# Fitting a minibinder to a PemK/MazF toxin

How does a small protein satisfy exposed strand edges, which need precisely aligned hydrogen bonds, while also covering the oily side chains around them? That was the problem posed by this site on a type II toxin-antitoxin system PemK/MazF family toxin from an unclassified Methanohalophilus.

The target sequence was: MRRDVILCQITSRKPADNCAVYVSDSDLSEGSLRQGSWVRVNKIFTMESSNVLKIIGNVHLYKQKEIQNKLLKLFL

The starting minibinder, 81 residues long, was: MKEIDSKNSSFFSIEKKLLELLIKYLLKNDIIDEKSTEKLEKAIEKYAKQNTKEDDEEDDSDYYLYLDSNGKLKIVEAEKN

Predicted structure:
Amino acid sequence: MRRDVILCQITSRKPADNCAVYVSDSDLSEGSLRQGSWVRVNKIFTMESSNVLKIIGNVHLYKQKEIQNKLLKLFL
Amino acid sequence: MKEIDSKNSSFFSIEKKLLELLIKYLLKNDIIDEKSTEKLEKAIEKYAKQNTKEDDEEDDSDYYLYLDSNGKLKIVEAEKN
């Protein structure tokens, strides 16, 4: 029984702080995005799992590594 | 393992489980070492706790990045507060 999940913010506009990784349809292994978007690795928060409505897609491993590396650089 | 028992048990216990999965994945990909793991875990918990309030001026989409229990990153649609 789980209640909370950890999420990272995604925005449609490029943030000014350079803490974001660009993701588009070509970076997904499944699913699609309506437009290219920015994963903000410095905006991590929690949300109750019931607020998660549906899965939009899966991220390709190469892009997952890029996001994880940027996240790691934020904390090291 | 009694990681999820009640809604009010602890914000840290649920967040910590997901953080442990992220850390384990980073270790498996040789991104961090074991000595850095405890430090990084605590830093991520502290950072996430500072952002518990979702009032962020650049939040303009319904999409979020989510790490599932299998270590895969997914894009999900979620309801904003």

This binder met the target with two helices and two strands. In each round, a script made one or more swaps in the best design so far, and the result was compared with that design. All structures and effects on binding were computed, and none was tested by experiment.

## The target helix and the strand edges

Round one changed binder leucine 73 to methionine, in the loop between the strands. The leucine lay against target Val59, Gln64 and Ile67, with its backbone hydrogen bonded to the first two. Predicted affinity was far higher, and the swap was kept. Methionine preserved those contacts and reached target Gln68, while the binder shifted and brought its Leu18 against target Phe45 and Thr46. The longer, more flexible side chain may have let the whole interface settle differently.

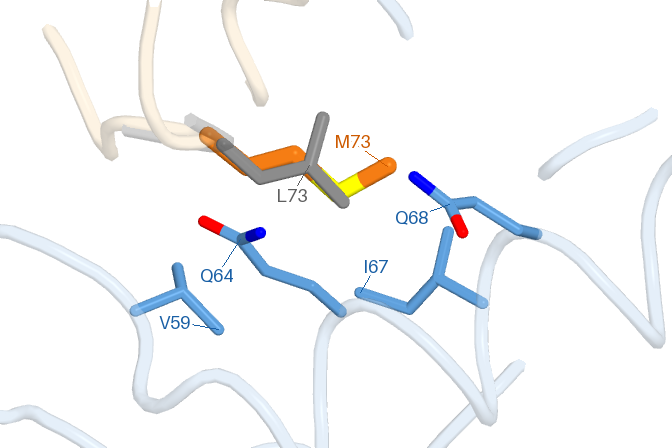
Leucine 73 to methionine beside target Val59, Gln64, Ile67 and Gln68, with the old side chain gray, the new one orange and target residues blue. Throughout, dashed lines are the polar contacts of just the one model drawn; the text goes by what most predictions agree on, which may be fewer bonds.

Round two took leucine 65 to valine in the binder's first strand, where leucine paired with the backbone of target Cys8 and touched Val39 and Ile67. This was predicted to weaken binding greatly. Valine kept the pairing and met target Ile10, but lost Ile67, and the binder moved. A shorter side chain probably could not span the distance to the target helix.

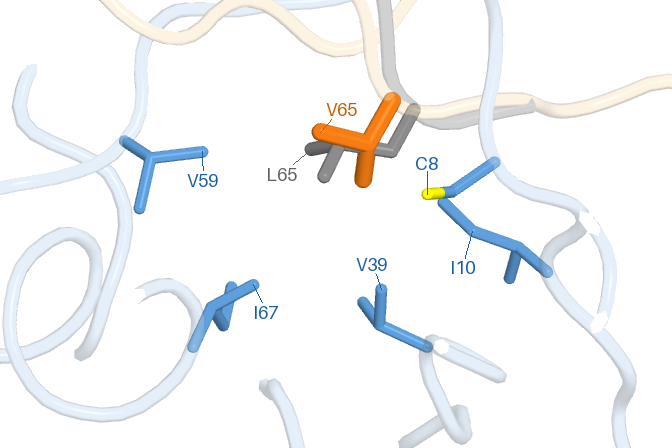
Leucine 65 to valine among target Cys8, Ile10, Val39 and Ile67.

Near the binder's tail, round three changed glutamate 79 to leucine. The glutamate's contact was a backbone hydrogen bond with target Asn51. Predicted affinity hardly moved, so glutamate stayed. Leucine kept the bond and added packing against target Asn51 and Leu53, perhaps too exposed to water to be worth much.

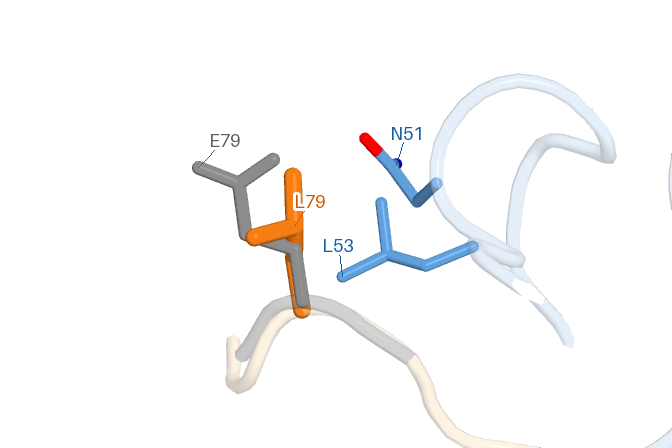
Glutamate 79 to leucine near target Asn51 and Leu53.

## The binder's helices and their surroundings

Round four combined leucine 18 to tryptophan, in the first helix, with aspartate 59 to proline, in a loop. The leucine rested on target Ile44, Phe45 and Thr46, and the aspartate on Gln9. The pair lowered predicted affinity and was dropped. Tryptophan missed target Thr46, proline only grazed Gln9, and binder Leu22 and Leu40 lost hydrophobic contacts. The large ring may have displaced the helices, although proline could share the blame.

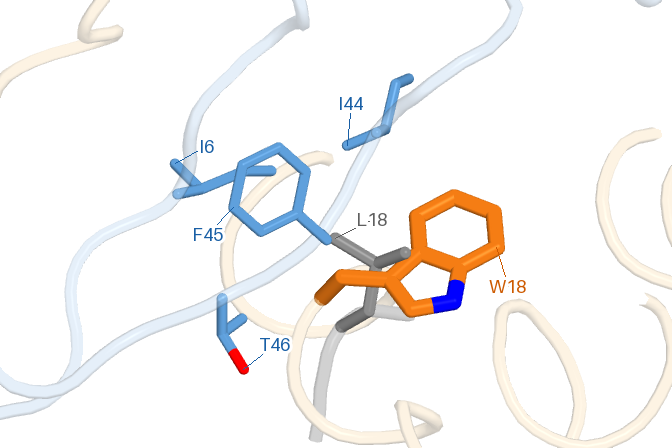
Leucine 18 to tryptophan beside target Ile6, Ile44, Phe45 and Thr46.

In the same helix, round five changed glutamate 15 to methionine and leucine 18 to phenylalanine. The glutamate just brushed target Thr46, at the edge of the leucine's patch. Predicted affinity fell sharply, and neither swap survived. Methionine reached target Ile44 and Phe75, and phenylalanine met Ile6 and Ile44, but the binder shifted and its Lys17 and Leu21 lost contacts. The new packing seemed to come at the expense of the helix's earlier fit.

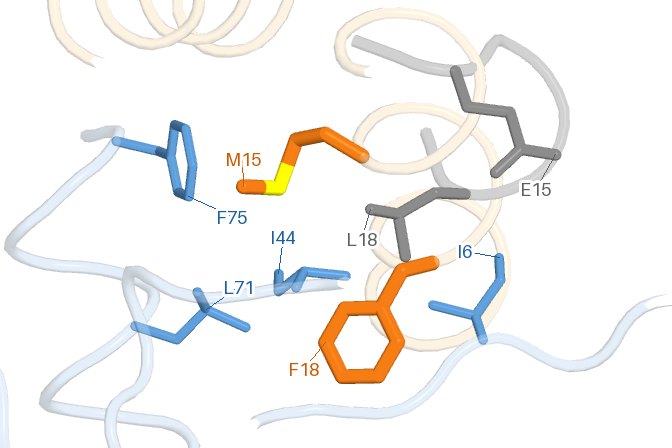
Glutamate 15 to methionine and leucine 18 to phenylalanine near target Ile6, Ile44 and Phe75, with the old binder overlaid on the new pose.

Round six turned tyrosine 47 to isoleucine in the second helix, where the ring leaned on target Leu74 and Phe75. The swap was predicted to weaken binding and was set aside. Isoleucine retained both neighbors and added target Asn42, so the local contacts did not explain the decline. Losses elsewhere, including a salt bridge from binder Asp55 to target Arg40, may have contributed.

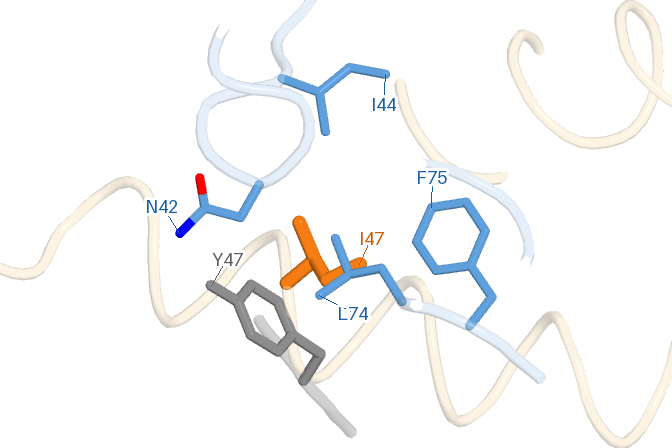
Tyrosine 47 to isoleucine near target Asn42, Leu74 and Phe75, with the old binder overlaid on the new pose.

Round seven made three swaps: tyrosine 47 to alanine, tyrosine 66 to arginine and methionine 73 to phenylalanine. Binder Tyr47 touched target Leu74 and Phe75, and binder Met73 sat between target Val59 and the helix. In the first strand, Tyr66 covered target Val5 and Leu7 and hydrogen bonded to Arg3. Predicted affinity was lower, and all three were discarded. Alanine lost target Leu74, arginine lost the bond to Arg3, and phenylalanine kept methionine's partners. That cast suspicion on the tyrosine swaps without isolating either.

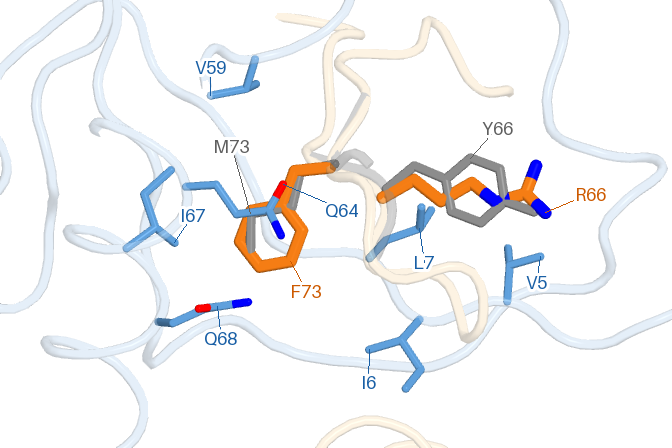
Methionine 73 to phenylalanine and tyrosine 66 to arginine, with target Val5, Leu7, Val59 and Ile67.

Round eight paired leucine 40 to tryptophan with methionine 73 to histidine. The leucine, in the second helix, touched target Phe75 and Leu76, while the methionine touched Val59, Gln64, Ile67 and Gln68. Predicted affinity rose, making this the best design so far. Tryptophan added target Leu72, and histidine gave up Gln68 but held the backbone bonds. Broader coverage of the hydrophobic helix was a plausible cause, though neither swap was tried alone.

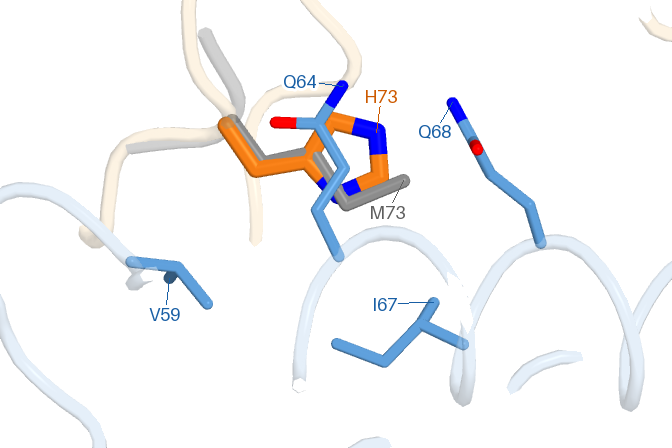
Methionine 73 to histidine beside target Val59, Gln64, Ile67 and Gln68.

## The loops and the first strand

Round nine changed lysine 72 to aspartate, at a loop position that only skimmed target Ser29, Val59 and Gln64. Predicted affinity was about the same, and lysine remained. Aspartate barely reached target Gln64, and binder His73 lost some contacts at no evident cost. Position 72 was probably too peripheral for its charge to matter.

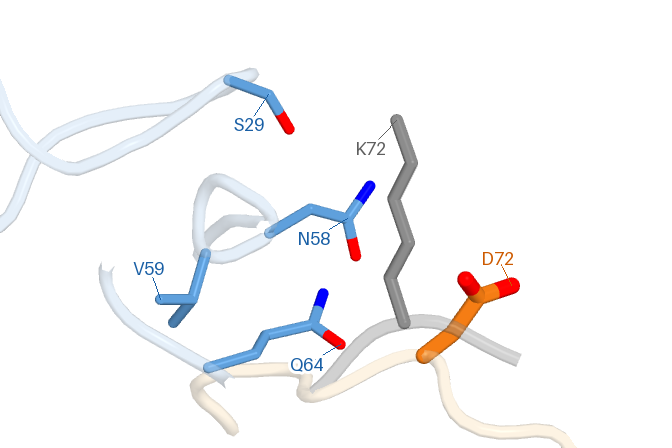
Lysine 72 to aspartate near target Ser29, Asn58, Val59 and Gln64.

In round ten came tyrosine 64 to phenylalanine, at a first-strand position lying across target Leu7, Cys8, Gln9 and Phe45. Removing the hydroxyl left predicted binding essentially unchanged, and the swap was not adopted. Phenylalanine kept every partner, suggesting that the ring did the packing.

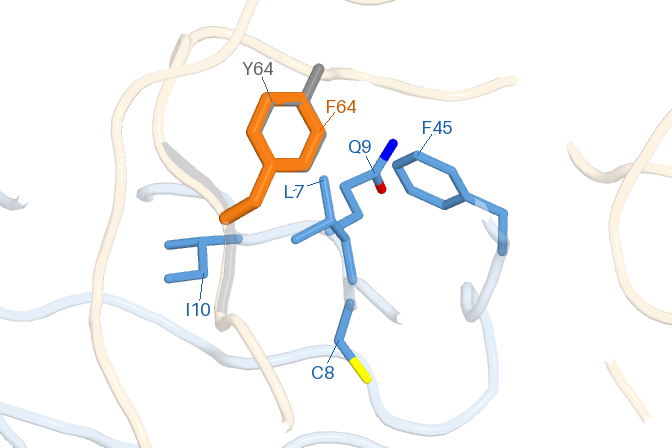
Tyrosine 64 to phenylalanine against target Leu7, Cys8, Gln9 and Phe45.

Round eleven changed glutamate 79 to lysine, reversing the charge where the binder's backbone bonded to target Asn51. Predicted affinity held steady, so glutamate stayed. The same bond formed, as one would expect of an interaction that uses no side-chain atoms.

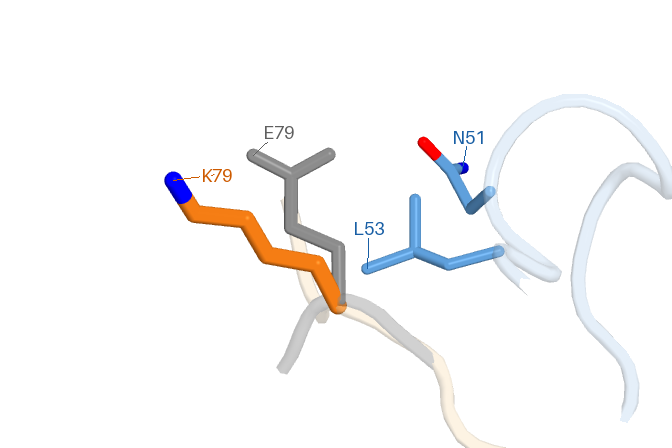
Glutamate 79 to lysine near target Asn51 and Leu53.

Round twelve tried glutamate 79 to serine, again opposite target Asn51. It made no appreciable difference to predicted binding and was left behind. Serine also kept the backbone bond. With acidic, basic, oily and small residues faring alike, this position appeared indifferent to its side chain.

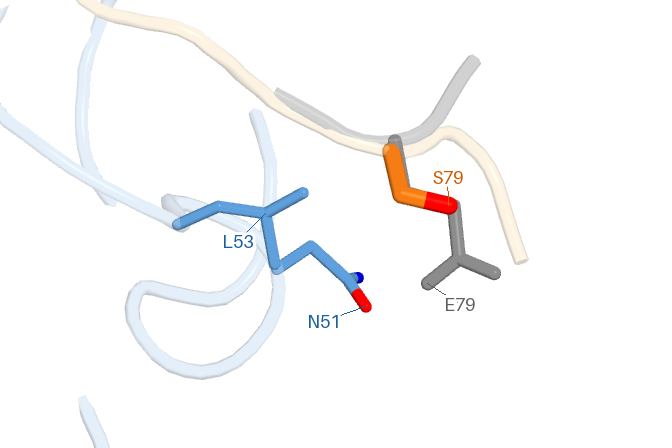
Glutamate 79 to serine near target Asn51 and Leu53.

Round thirteen altered two loops, with aspartate 60 to tyrosine and lysine 72 to isoleucine. The aspartate hydrogen bonded to target Ser12, whereas the lysine made only glancing contacts. Predicted affinity stayed level, and neither was retained. Tyrosine traded target Ser12 for packing on Gln9 and Thr11 and a hydrogen bond to Arg40, while isoleucine met target Asn58. Gains and losses may have cancelled.

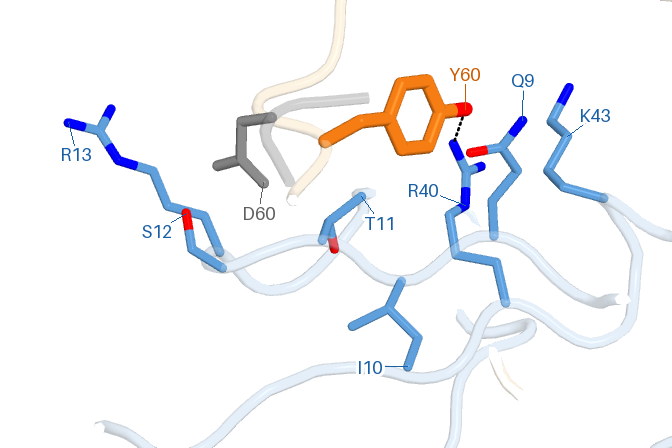
Aspartate 60 to tyrosine among target Gln9, Thr11, Ser12 and Arg40.

## The helical face and the paired strands

Round fourteen changed leucine 21 to proline and leucine 22 to methionine in the first helix. The former touched target Asp4 and Ile6, the latter Ile6, Ile44 and Phe75. Predicted affinity was far lower, and the pair was rejected. Proline lost target Asp4, and methionine exchanged Phe75 for Leu71. Because proline cannot donate a helical backbone hydrogen bond, it was the likelier cause, though the two effects were not separated.

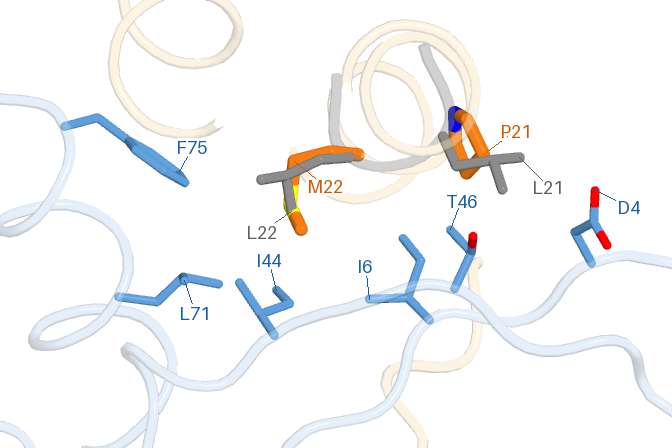
Leucine 21 to proline and leucine 22 to methionine near target Asp4, Ile6, Ile44, Leu71 and Phe75.

Round fifteen replaced three acidic residues: glutamate 58 to phenylalanine, aspartate 60 to leucine and glutamate 77 to arginine. In the loop, the first grazed target Thr11 and the second bonded to Ser12. The third, in the second strand, paired with target Leu53 and Lys54 and formed a salt bridge to that lysine. There was little change in predicted affinity, and the swaps were not kept. The new loop residues made only faint contacts, while arginine lost the salt bridge but preserved the backbone pairing. Those polar side-chain bonds therefore looked dispensable, perhaps because water competed for them.

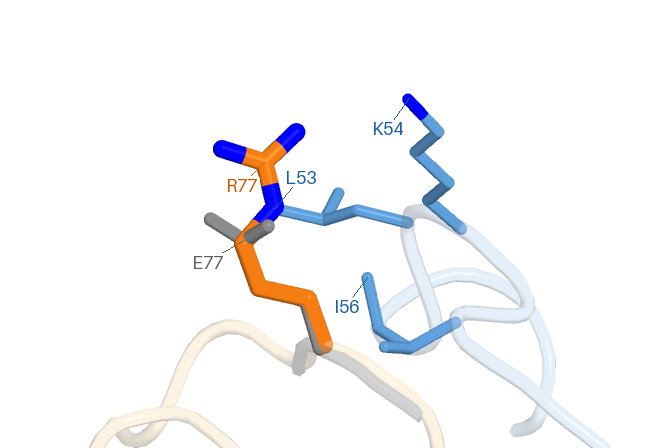
Glutamate 77 to arginine beside target Leu53, Lys54 and Ile56.

Round sixteen joined isoleucine 31 to valine, between the helices, with tyrosine 63 to lysine, in the first strand. The isoleucine touched target Gln68 and Leu72, and the tyrosine Leu33 and Ile56. Predicted binding was comparable, leaving the best design so far in place. Valine kept both partners, while lysine lost target Leu33 and gained a backbone bond to Ile10, which may have compensated.

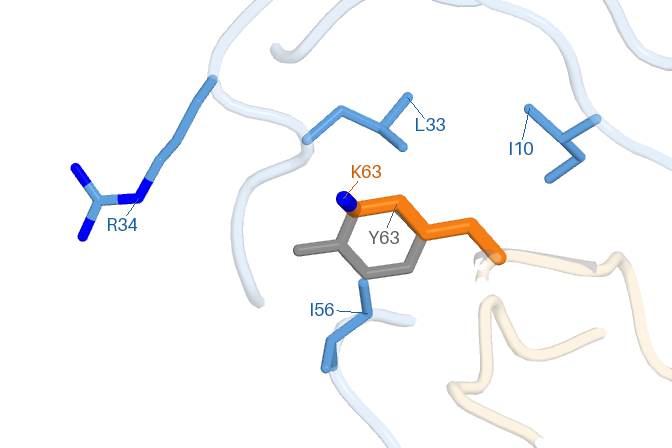
Tyrosine 63 to lysine near target Ile10, Leu33 and Ile56.

Round seventeen changed isoleucine 31 to methionine, aspartate 62 to isoleucine and histidine 73 to methionine. Binder Ile31 rested on target Gln68 and Leu72, and binder His73 on target Val59, Gln64 and Ile67. The aspartate, in the first strand, had no stable partner. Together the swaps were predicted to strengthen binding, and all were kept. Both methionines packed against the same residues as their predecessors, while the new isoleucine paired with the backbone of target Ile10 and touched Thr11 and Ser12. Isoleucine favors strands and may have extended the pairing, although its own share remained unknown.

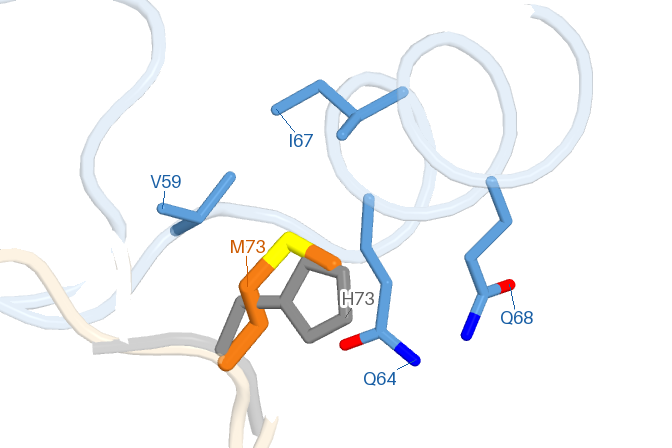
Histidine 73 to methionine beside target Val59, Gln64, Ile67 and Gln68.

Round eighteen changed leucine 65 to isoleucine, leucine 67 to alanine and lysine 72 to glycine. Binder Leu65 paired with target Cys8 and touched Ile10, Val39 and Ile67. In the following loop, binder Leu67 bonded to and lay against target Ile6, and the lysine touched target Asn58. Predicted affinity dropped steeply, and the swaps were discarded. No reliable bound arrangement emerged, so there were no new contacts to interpret. Altered branching, lost hydrophobic bulk and a looser loop could each have contributed.

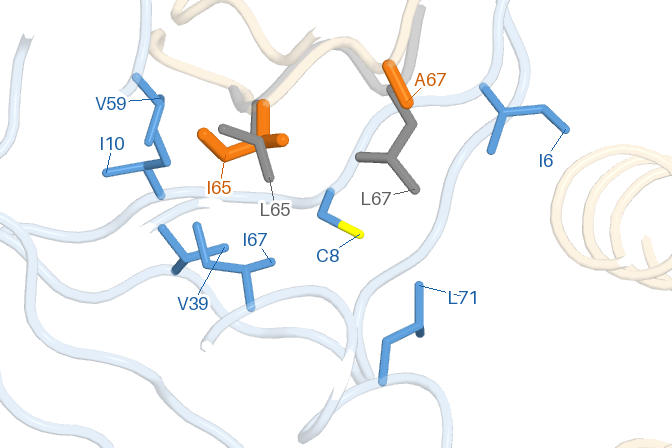
Leucine 65 to isoleucine and leucine 67 to alanine, with target Ile6, Cys8, Ile10, Val39 and Ile67.

## The whole interface

The best design overall came from round seventeen. It differed from the start by Met31, Trp40, Ile62 and Met73, and had a confidently modeled interface and far higher predicted affinity.

Its sequence was: MKEIDSKNSSFFSIEKKLLELLIKYLLKNDMIDEKSTEKWEKAIEKYAKQNTKEDDEEDDSIYYLYLDSNGKMKIVEAEKN

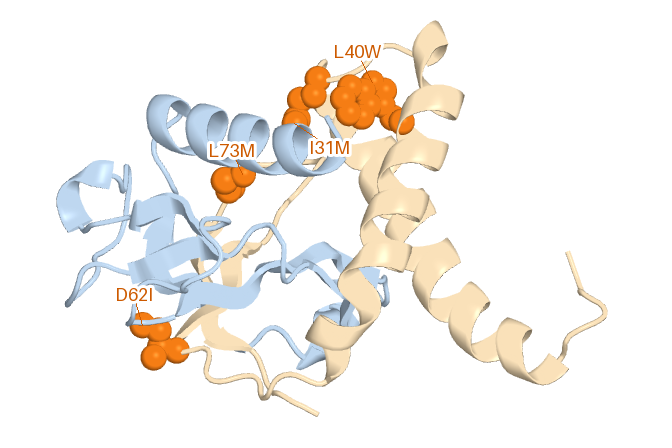
The final complex, with the target pale blue, the binder pale orange and side chains that differ from the start as orange spheres.

The predictions favored a binder that paired with both strand edges and covered the hydrophobic surface beside them. Binder residues 62 to 67 ran along target Ile6, Cys8 and Ile10, while residues 73 to 79 followed the target from Val59 to Asn51, with binder Ile75 among hydrophobic neighbors. The clearest single-swap preferences were leucine over valine at 65 and methionine over leucine at 73, both reaching target Ile67, and tyrosine over isoleucine at 47, beside target Phe75. Bulky tryptophan at 40, strand-forming isoleucine at 62 and methionine at 31 were favored only as parts of combinations, and either aromatic ring tried at 64 served.

The predictions argued against shortening binder Leu65, and against combinations that put aromatic bulk at 18, proline in the first helix, or alanine at 47 or 67. Changing the charge or adding contacts at peripheral positions 60, 72 and 79 brought no predicted gain. The favored designs kept their backbone pairing and placed hydrophobic side chains of suitable length and shape around it.